# Tuning a nanobody against a Streptomyces DUF317 protein

Our starting design was a nanobody modelled against a DUF317 domain-containing protein from Streptomyces, lying across several strands and their neighbouring loops.

The target: MPAAEEIDGDVYVSPVYLAGSTYIGDPALRPLLDAGFTLVNDDLANAYLASPDQKIHAGWLPEGEDDCLWRITGHEQPFTPPRWLATFDHYTPVEVVAAFTTTLAEDQTHGSNASVHGRLGASKTEPLRPLAEAGWRVDHGPYLSVSQPPDRLALVTRVNGRLDHHQEISDQRSKWTVSGGASGYSSEWLGTFTTNTPTHLITATMNRLADPTPVARYKDHLPERNRGAARITPVKPPAPPRWTSSARRSPAPARPWPGR

The starting nanobody: QVQLQESGGGLVQAGGSLRLSCAASGYDFRFIAMGWYRQAPGKEREFVAAISVDGSTNYADSVKGRFTISRDNAKNTVYLQMNSLKPEDTAVYYCAAAAVVRGQPINYWGQGTQVTVSS

Modelled complex:
């Protein structure tokens, strides 16, 4: 846990899949930058990172043309089409993305091709193991494997059959989906992975989803539906009451972050 | 659109040297990296070298120590200095780039320039 004076928020929120987006890229970008990825910005403030060997690319795309805030690709060779693609949308909690990117950055510091190719022979369903160990239900159907926590406010799916590679890389089909939020008819946020996405990167993401460690947020920035379902505790104890007055405490600064 | 134009290919004796250039032109683009591939007759195109926007380089094992990639950011040009050339370096050499165009990283390829190393 970071020290209280370093916390960007007034509450702790758990589980992470209910915490909502902060719209801040740094927690997921920092591990890649520290691993030596180069950075290029466009005129719209989108960020494009590339590993030193040009085989891993990561985009943080607040002004991109589609719904994906994060597009991360692995390439067998520089300047060729991707071998795999991972995406996370604008509403995905950054800590979920950071689990993926931190593990990716760790691969790069060892000079290994694991971030491109993964581990041959790994179980196709290994990313579901940390979910099962954390008490998520795992159901294996003939076409789809599905996992949900007891509160049913997150969902992980895996398509069990073979998918067309070109459809996956063009973001038309996904081998894995991960989603969360207090649902109505649909989840609040969505992440996707292709068949060739290294399973240890997916597993790291699932470990974070199942980890009850809370994250800091500003309470008034939480999605309204999530406030009733999430465990929310103050970052610091309430101040002692001032004599008879609850007035004129300036509210926490409004987040400049656009509303919903 | 980004356009890549190679130059500097030719015939050289084994043990000799040659310098390839690749100039990039177009508008509203930013490079992530530039590099070189080569393709010998009847073989697949293979990676040779790449240089990132910050100057970091990587090389195929077959050319390490003999080839040097460099760039001139002001001219949007990448160079491949090829020393100690061998007949097996004979190939068409292609310039490649990863560039951001309108918020999208896209790979671009040149037309190629022939390098022939005679024994």
């Amino acid at each position: 846990m970071p020290a209280a004076e370093e916390i960007d928020g007034d509450v702790y929120v758990s589980p992470v899949y209910l915490a909502g987006s902060t719209y801040i890229g740094d927690p997921a970008l920092r591990p890649l930058l520290d691993a030596g990825f180069t950075l290029v910005n466009d005129d719209l403030a989108n960020a494009y990172l590339a590993s030193p060997d040009q085989k891993i690319h990561a985009g943080w795309l607040p002004e991109g043309e589609d719904d994906c805030l994060w597009r991360i690709t692995g390439h067998e060779q520089p300047f060729t089409p991707p071998r795999w693609l991972a995406t996370f949308d604008h509403y995905t909690p950054v800590e979920v993305v950071a689990a993926f990117t931190t593990t990716l950055a760790e691969d790069q510091t060892h000079g290994s091709n694991a971030s491109v190719h993964g581990r041959l022979g790994a179980s196709k369903t290994e990313p579901l193991r940390p979910l099962a160990e954390a008490g998520w239900r795992v159901d294996h159907g003939p076409y789809l494997s599905v996992s949900q926590p007891p509160d049913r406010l997150a969902l992980v799916t895996r398509v069990n059959g073979r998918l067309d590679h070109h459809q996956e890389i063009s973001d038309q089909r996904s081998k894995w989906t991960v989603s969360g939020g207090a649902s109505g008819y649909s989840s609040e946020w969505l992440g996707t992975f292709t068949t060739n996405t290294p399973t240890h990167l997916i597993t790291a993401t699932m470990n974070r989803l199942a980890d009850p460690t809370p994250v800091a947020r500003y309470k008034d920035h939480l999605p309204e539906r999530n406030r009733g379902a999430a465990r929310i505790t103050p970052v610091k104890p309430p101040a002692p009451p001032r004599w008879t007055s609850s007035a004129r405490r300036s509210p926490a600064p409004a987040r400049p972050w656009p509303g919903r | 659109q980004v356009q890549l134009q190679e130059s500097g290919g030719g015939l050289v004796q084994a043990g000799g040297s040659l310098r390839l250039s690749c100039a990039a032109s177009g508008y509203d683009f930013r490079f992530i990296a530039m590099g070189w591939y080569r393709q010998a007759p009847g073989k697949e195109r293979e990676f040779v070298a790449a240089i990132s926007v910050d100057g970091s380089t990587n090389y195929a094992d077959s050319v390490k120590g003999r080839f040097t990639i460099s760039r001139d950011n002001a001219k949007n040009t990448v160079y491949l200095q090829m020393n100690s050339l061998k007949p097996e370096d004979t190939a068409v050499y292609y310039c490649a780039a990863a560039a951001v165009v309108r918020g999208q990283p896209i790979n671009y390829w040149g037309q190629g320039t022939q390098v022939t190393v005679s024994s």

Numbering runs sequentially along each chain, not by an antibody scheme. Target F79 sat among binder A33, A50, A96, A98, N107 and W109, while framework residues Y37 and F47 held target P78. CDR1 reached target V40 through D43, CDR2 met target T38, P52 and D53, and CDR3 lay against target Y48. Every structure and ranking here was predicted rather than measured.

Each mutant was built from the best design so far and compared with it. We will call that design the reference.

## G103K

Replacing G103 in CDR3 with lysine ranked far lower than the starting design. The glycine backbone had made a hydrogen bond to target Y48, whereas the mutant could not be placed reliably. Lysine might seem a natural partner for nearby target E63 and E65, but without a dependable pose, the contacts could not explain the drop.

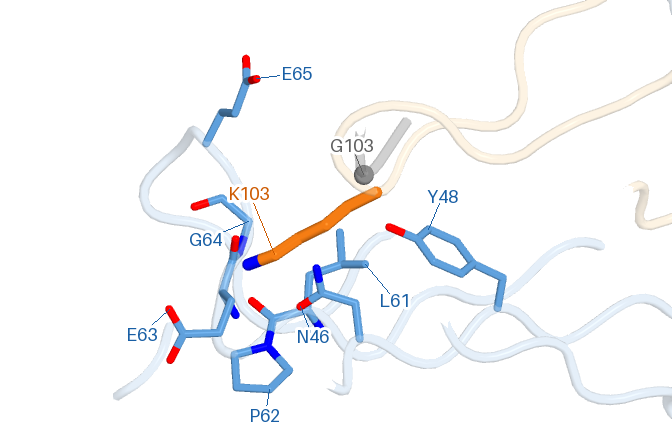
G103K laid onto the earlier pose near target Y48, E63 and E65, with the old residue gray, the new one orange and the target blue. The close-ups each come from a single predicted structure, whose polar contacts are dashed; only those that persist from model to model count as bonds in the text.

## I32F/V100T

The pair I32F/V100T ranked lower than the reference. In CDR1, I32 had grazed target V40, Y48, A50, Q54 and H57, and in CDR3, V100 had rested against target Y48. The mutant's placement was uncertain. Phenylalanine may have crowded the interface, or threonine may have been too polar for the ring, but we cannot separate the two.

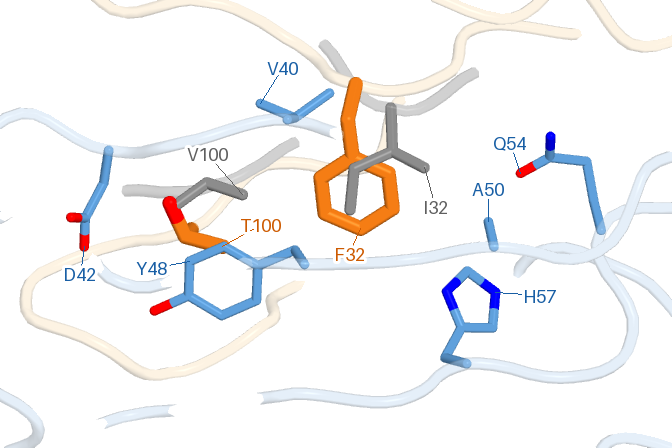
I32F/V100T with target V40, Y48, Q54 and H57.

## F31L/D54N

With F31L/D54N, the ranking stayed about level, so the reference was unchanged. In CDR1, leucine met target V40 more fully than phenylalanine had. In CDR2, asparagine lay against target T38 as aspartate had, suggesting that the charge was dispensable.

Elsewhere, binder R102 gained contact with target E65, but binder A33 lost target Q54, and binder G103 and P105 lost their respective hydrogen bond and packing with target Y48. Gains and losses may have cancelled.

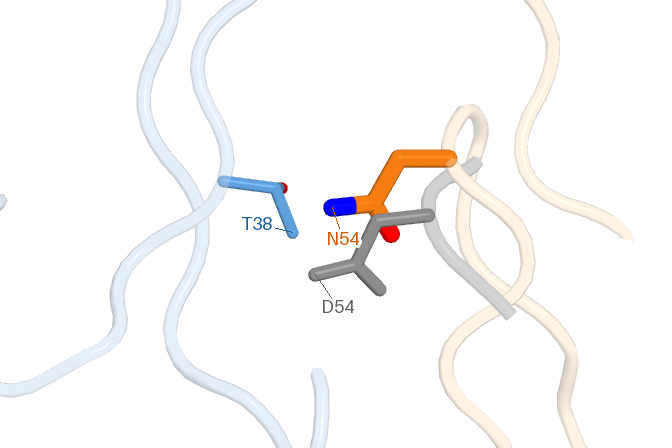
D54N beside target T38.

## A33D/D54A

A33D/D54A ranked far lower. Binder A33, in CDR1, had been tucked against target Q54 and F79, and binder D54 against target T38. No trustworthy pose emerged for the mutant. Burying a carboxylate beside a phenyl ring is generally costly, which makes A33D a plausible cause, although shortening residue 54 may also have mattered.

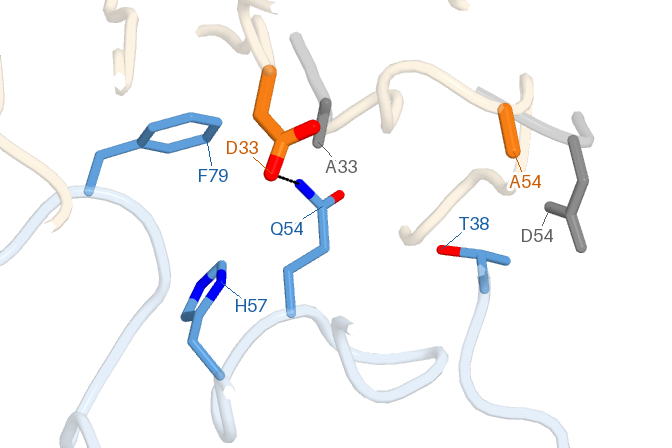
A33D/D54A with target T38, Q54, H57 and F79.

## M34I/D54Y

Combining M34I with D54Y gave a much lower ranking. Binder M34, in CDR1, had only brushed target F79, while D54 had met target T38. The mutant had no reliable placement. A branched side chain at 34 could have disturbed the nanobody's core, or a large ring at 54 could have fitted poorly.

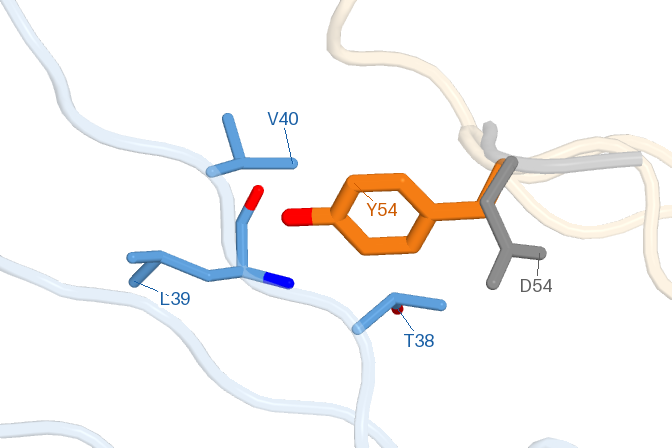
D54Y laid onto the earlier pose beside target T38, L39 and V40.

## R30I/F31L

The CDR1 mutant R30I/F31L ranked far higher and became the reference. Binder R30 had contacted target V40 and D42, hydrogen-bonded to the N41 backbone and formed a salt bridge with D43. Isoleucine kept only the contacts with V40 and D42. Binder residue 31 skimmed target V40 both before and after.

Notice that polar bonds were lost while the ranking rose. Exposed salt bridges compete with water, and a compact hydrophobic side chain may have suited this patch better. The earlier level result with F31L pointed toward R30I, but neither replacement was tested alone.

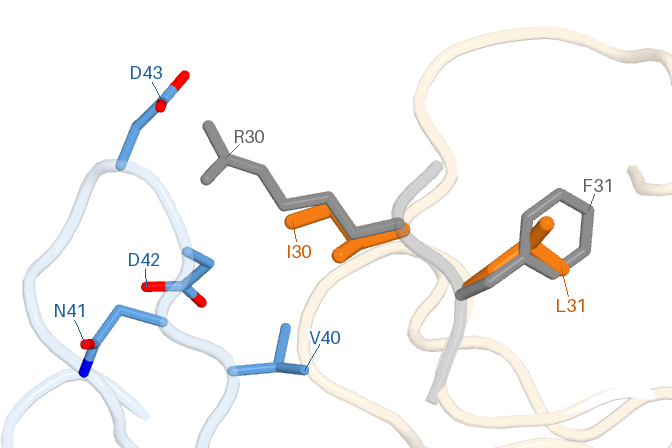
R30I/F31L with target V40, N41, D42 and D43.

## D54Y

On its own, D54Y ranked lower than the new reference. Tyrosine preserved the contact with target T38 and added a hydrogen bond to the backbone of target L39. The contacts therefore did not explain the decline. Perhaps the ring's bulk cost more than the bond returned, consistent with the apparent tolerance for the smaller asparagine.

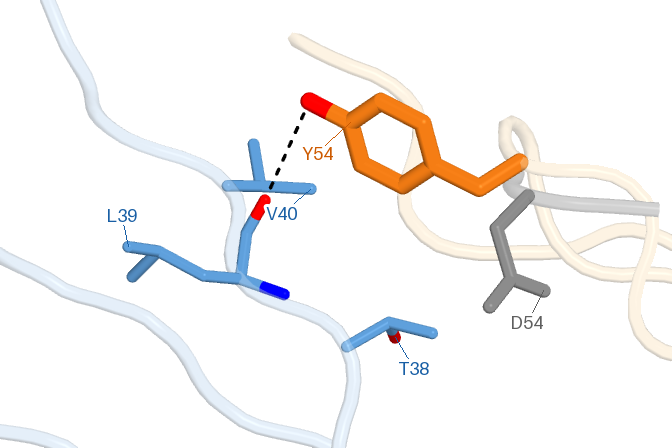
D54Y with target T38, L39 and V40.

## L31F/N58R

L31F/N58R, which restored the original residue 31 and lengthened a CDR2 side chain, ranked far lower. Binder residue 31 still only grazed target V40, and arginine lay against target D53 just as asparagine had. Despite the opposite charges, no salt bridge appeared. Such similar contacts left the loss unexplained, and either replacement could have contributed.

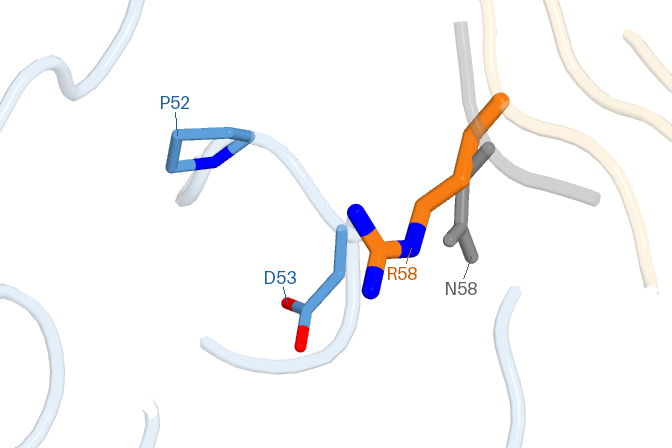
N58R beside target P52 and D53.

## S56T

S56T in CDR2 moved the ranking higher and was carried forward with R30I/F31L. Serine had made no lasting contact with the target, but threonine settled against target P52. Threonine keeps the hydroxyl and adds a methyl group, which probably gave the proline ring a small nonpolar surface to rest on.

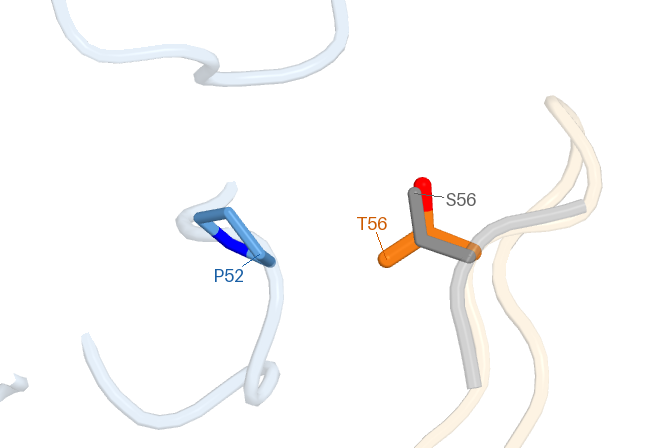
S56T beside target P52.

## I30T/V101I

A far lower ranking followed I30T/V101I. Binder I30 had contacted target V40 and D42, whereas threonine held neither, and binder A33 also lost target Q54. Residue 101 in CDR3 had no consistent target partner as valine or isoleucine. This supported the case for a hydrophobic residue at 30, though an indirect effect of V101I remained possible.

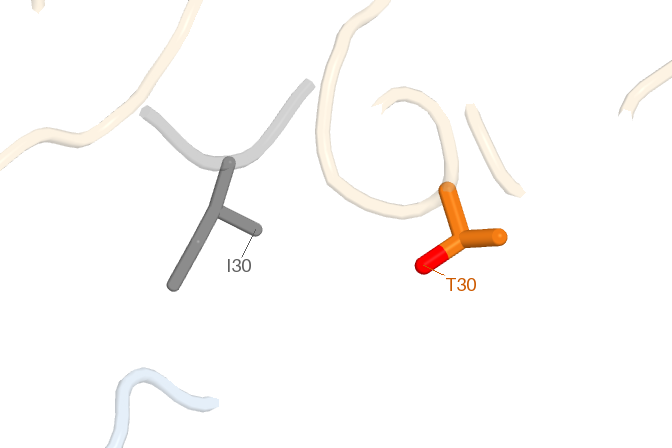
I30T, with the old binder laid onto the new pose and no target residue near enough to draw.

## M34K

The single replacement M34K ranked far below the reference. Both side chains made only glancing contact with target F79, and binder V53 even gained contact with target V40, so the interface offered little explanation. This position usually points into a nanobody's core, where a charge could unsettle the support for CDR1. The earlier mutant containing M34I was also compatible with a need for methionine's particular shape.

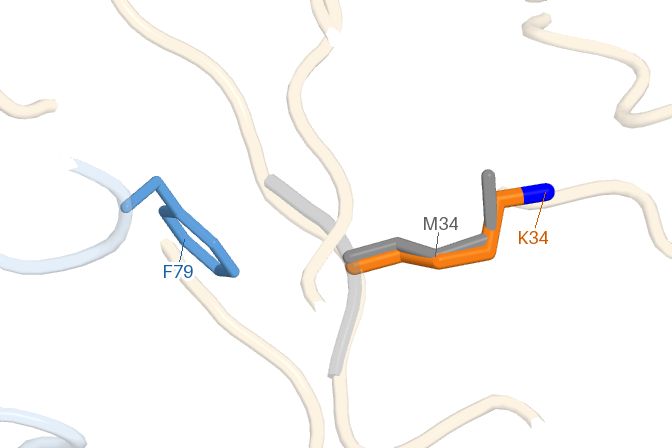
M34K near target F79.

## V53L

Lengthening a CDR2 side chain with V53L sent the ranking much lower. Valine had scarcely reached target V40. Leucine pressed against it, and the backbone of binder G103 regained its hydrogen bond to target Y48. Those gains did not account for the result, though the longer side chain may have strained the loop's fit.

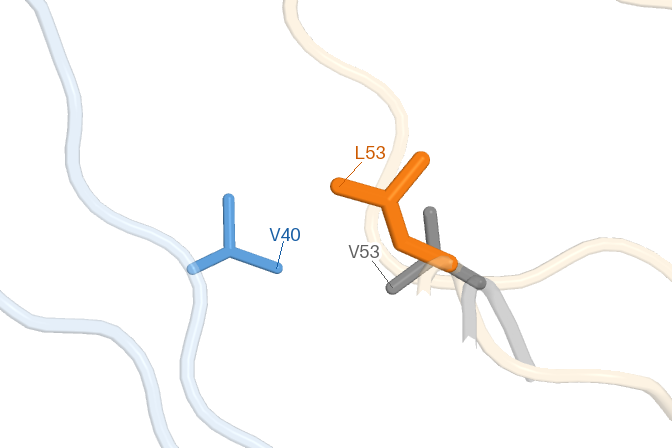
V53L beside target V40.

## V53D

At the same position, V53D ranked lower than the reference. Aspartate also made fuller contact with target V40, but it set a charge against a hydrophobic side chain. Since both a larger nonpolar residue and a charged one fell short, valine's compact, branched shape may have been what this position needed.

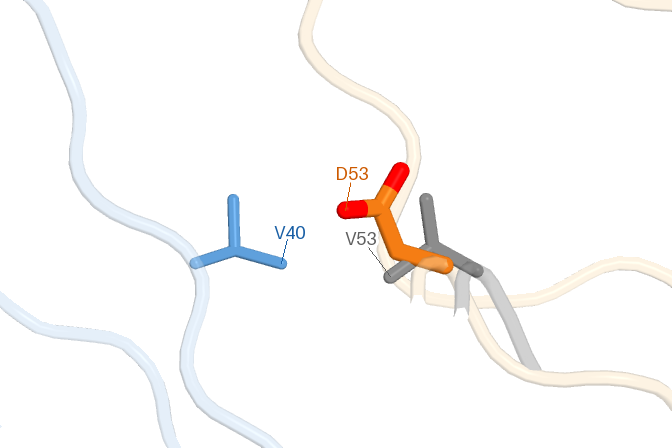
V53D beside target V40.

## I106T

I106T in CDR3 left the ranking essentially unchanged and was not kept. Neither isoleucine nor threonine engaged the target steadily, which probably explains why the change in polarity mattered so little.

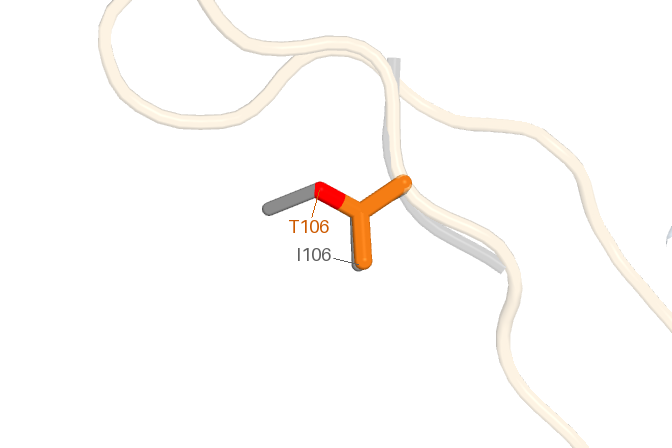
I106T, with no target residue close enough to show.

## G103Y

Putting tyrosine into CDR3 with G103Y ranked higher and gave a new reference. Glycine had only skimmed target Y48 in the preceding reference, whereas tyrosine lay against target G64 and E65. CDR2 contacts changed too: binder A50 met target Q54, binder S52 hydrogen-bonded to that glutamine, and binder D54 hydrogen-bonded to target T38. Binder A33 lost its contact with target Q54.

A flat ring can lie over the exposed backbone of a glycine-containing loop. That may be why tyrosine suited this site when flexible, charged lysine had not, although the CDR2 changes may share the credit.

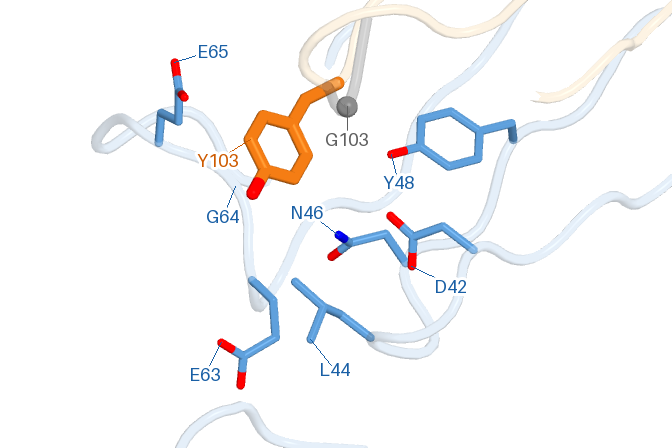
G103Y with target Y48, E63, G64 and E65 among the surrounding residues.

## R30I/F31L/S56T/G103Y

The best design overall carried these four replacements. It ranked far higher than the start, and its interface was predicted with confidence.

The final nanobody: QVQLQESGGGLVQAGGSLRLSCAASGYDFILIAMGWYRQAPGKEREFVAAISVDGTTNYADSVKGRFTISRDNAKNTVYLQMNSLKPEDTAVYYCAAAAVVRYQPINYWGQGTQVTVSS

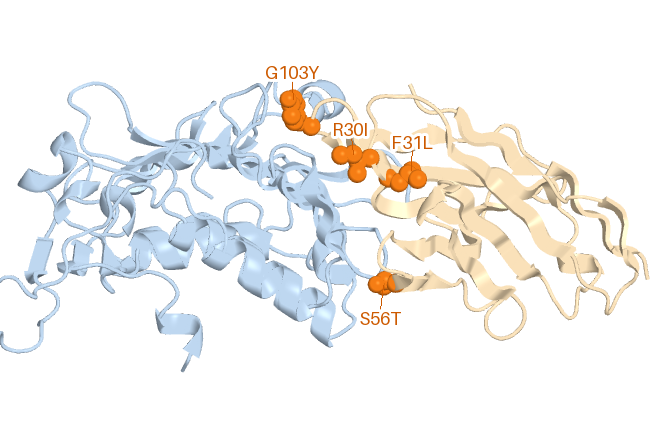
The whole final complex, with the target pale blue, the binder pale orange and side chains that differ from the start as orange spheres.

So what did this target want from a binder? The predictions favored a pocket around target F79, lined by small alanines at binder positions 33, 50, 96 and 98 and by aromatic W109. Binder Y37 and N107 hydrogen-bonded to that target loop's backbone, and binder F47 covered target P78. Most of these positions were never varied, so their importance was inferred from the modelled structure.

Around that pocket, the predictions favored hydrophobic isoleucine at binder position 30, paired with leucine at 31, threonine at 56 against target P52, and tyrosine at 103 against target G64 and E65. They also favored keeping binder M34, compact V53 and a short polar residue at 54. In the final model, binder V100 covered target Y48, N58 hydrogen-bonded to the backbone of target D53, and R102 formed a salt bridge with target E65.

The replacements to avoid, by these predictions, were lysine at 34 or 103, leucine or aspartate at 53, and tyrosine at 54. A33D, I30T and N58R were also suspect, though each was seen only in a pair. Additional contacts did not reliably raise a design's rank, and the fit of each side chain to its surroundings appeared to matter more.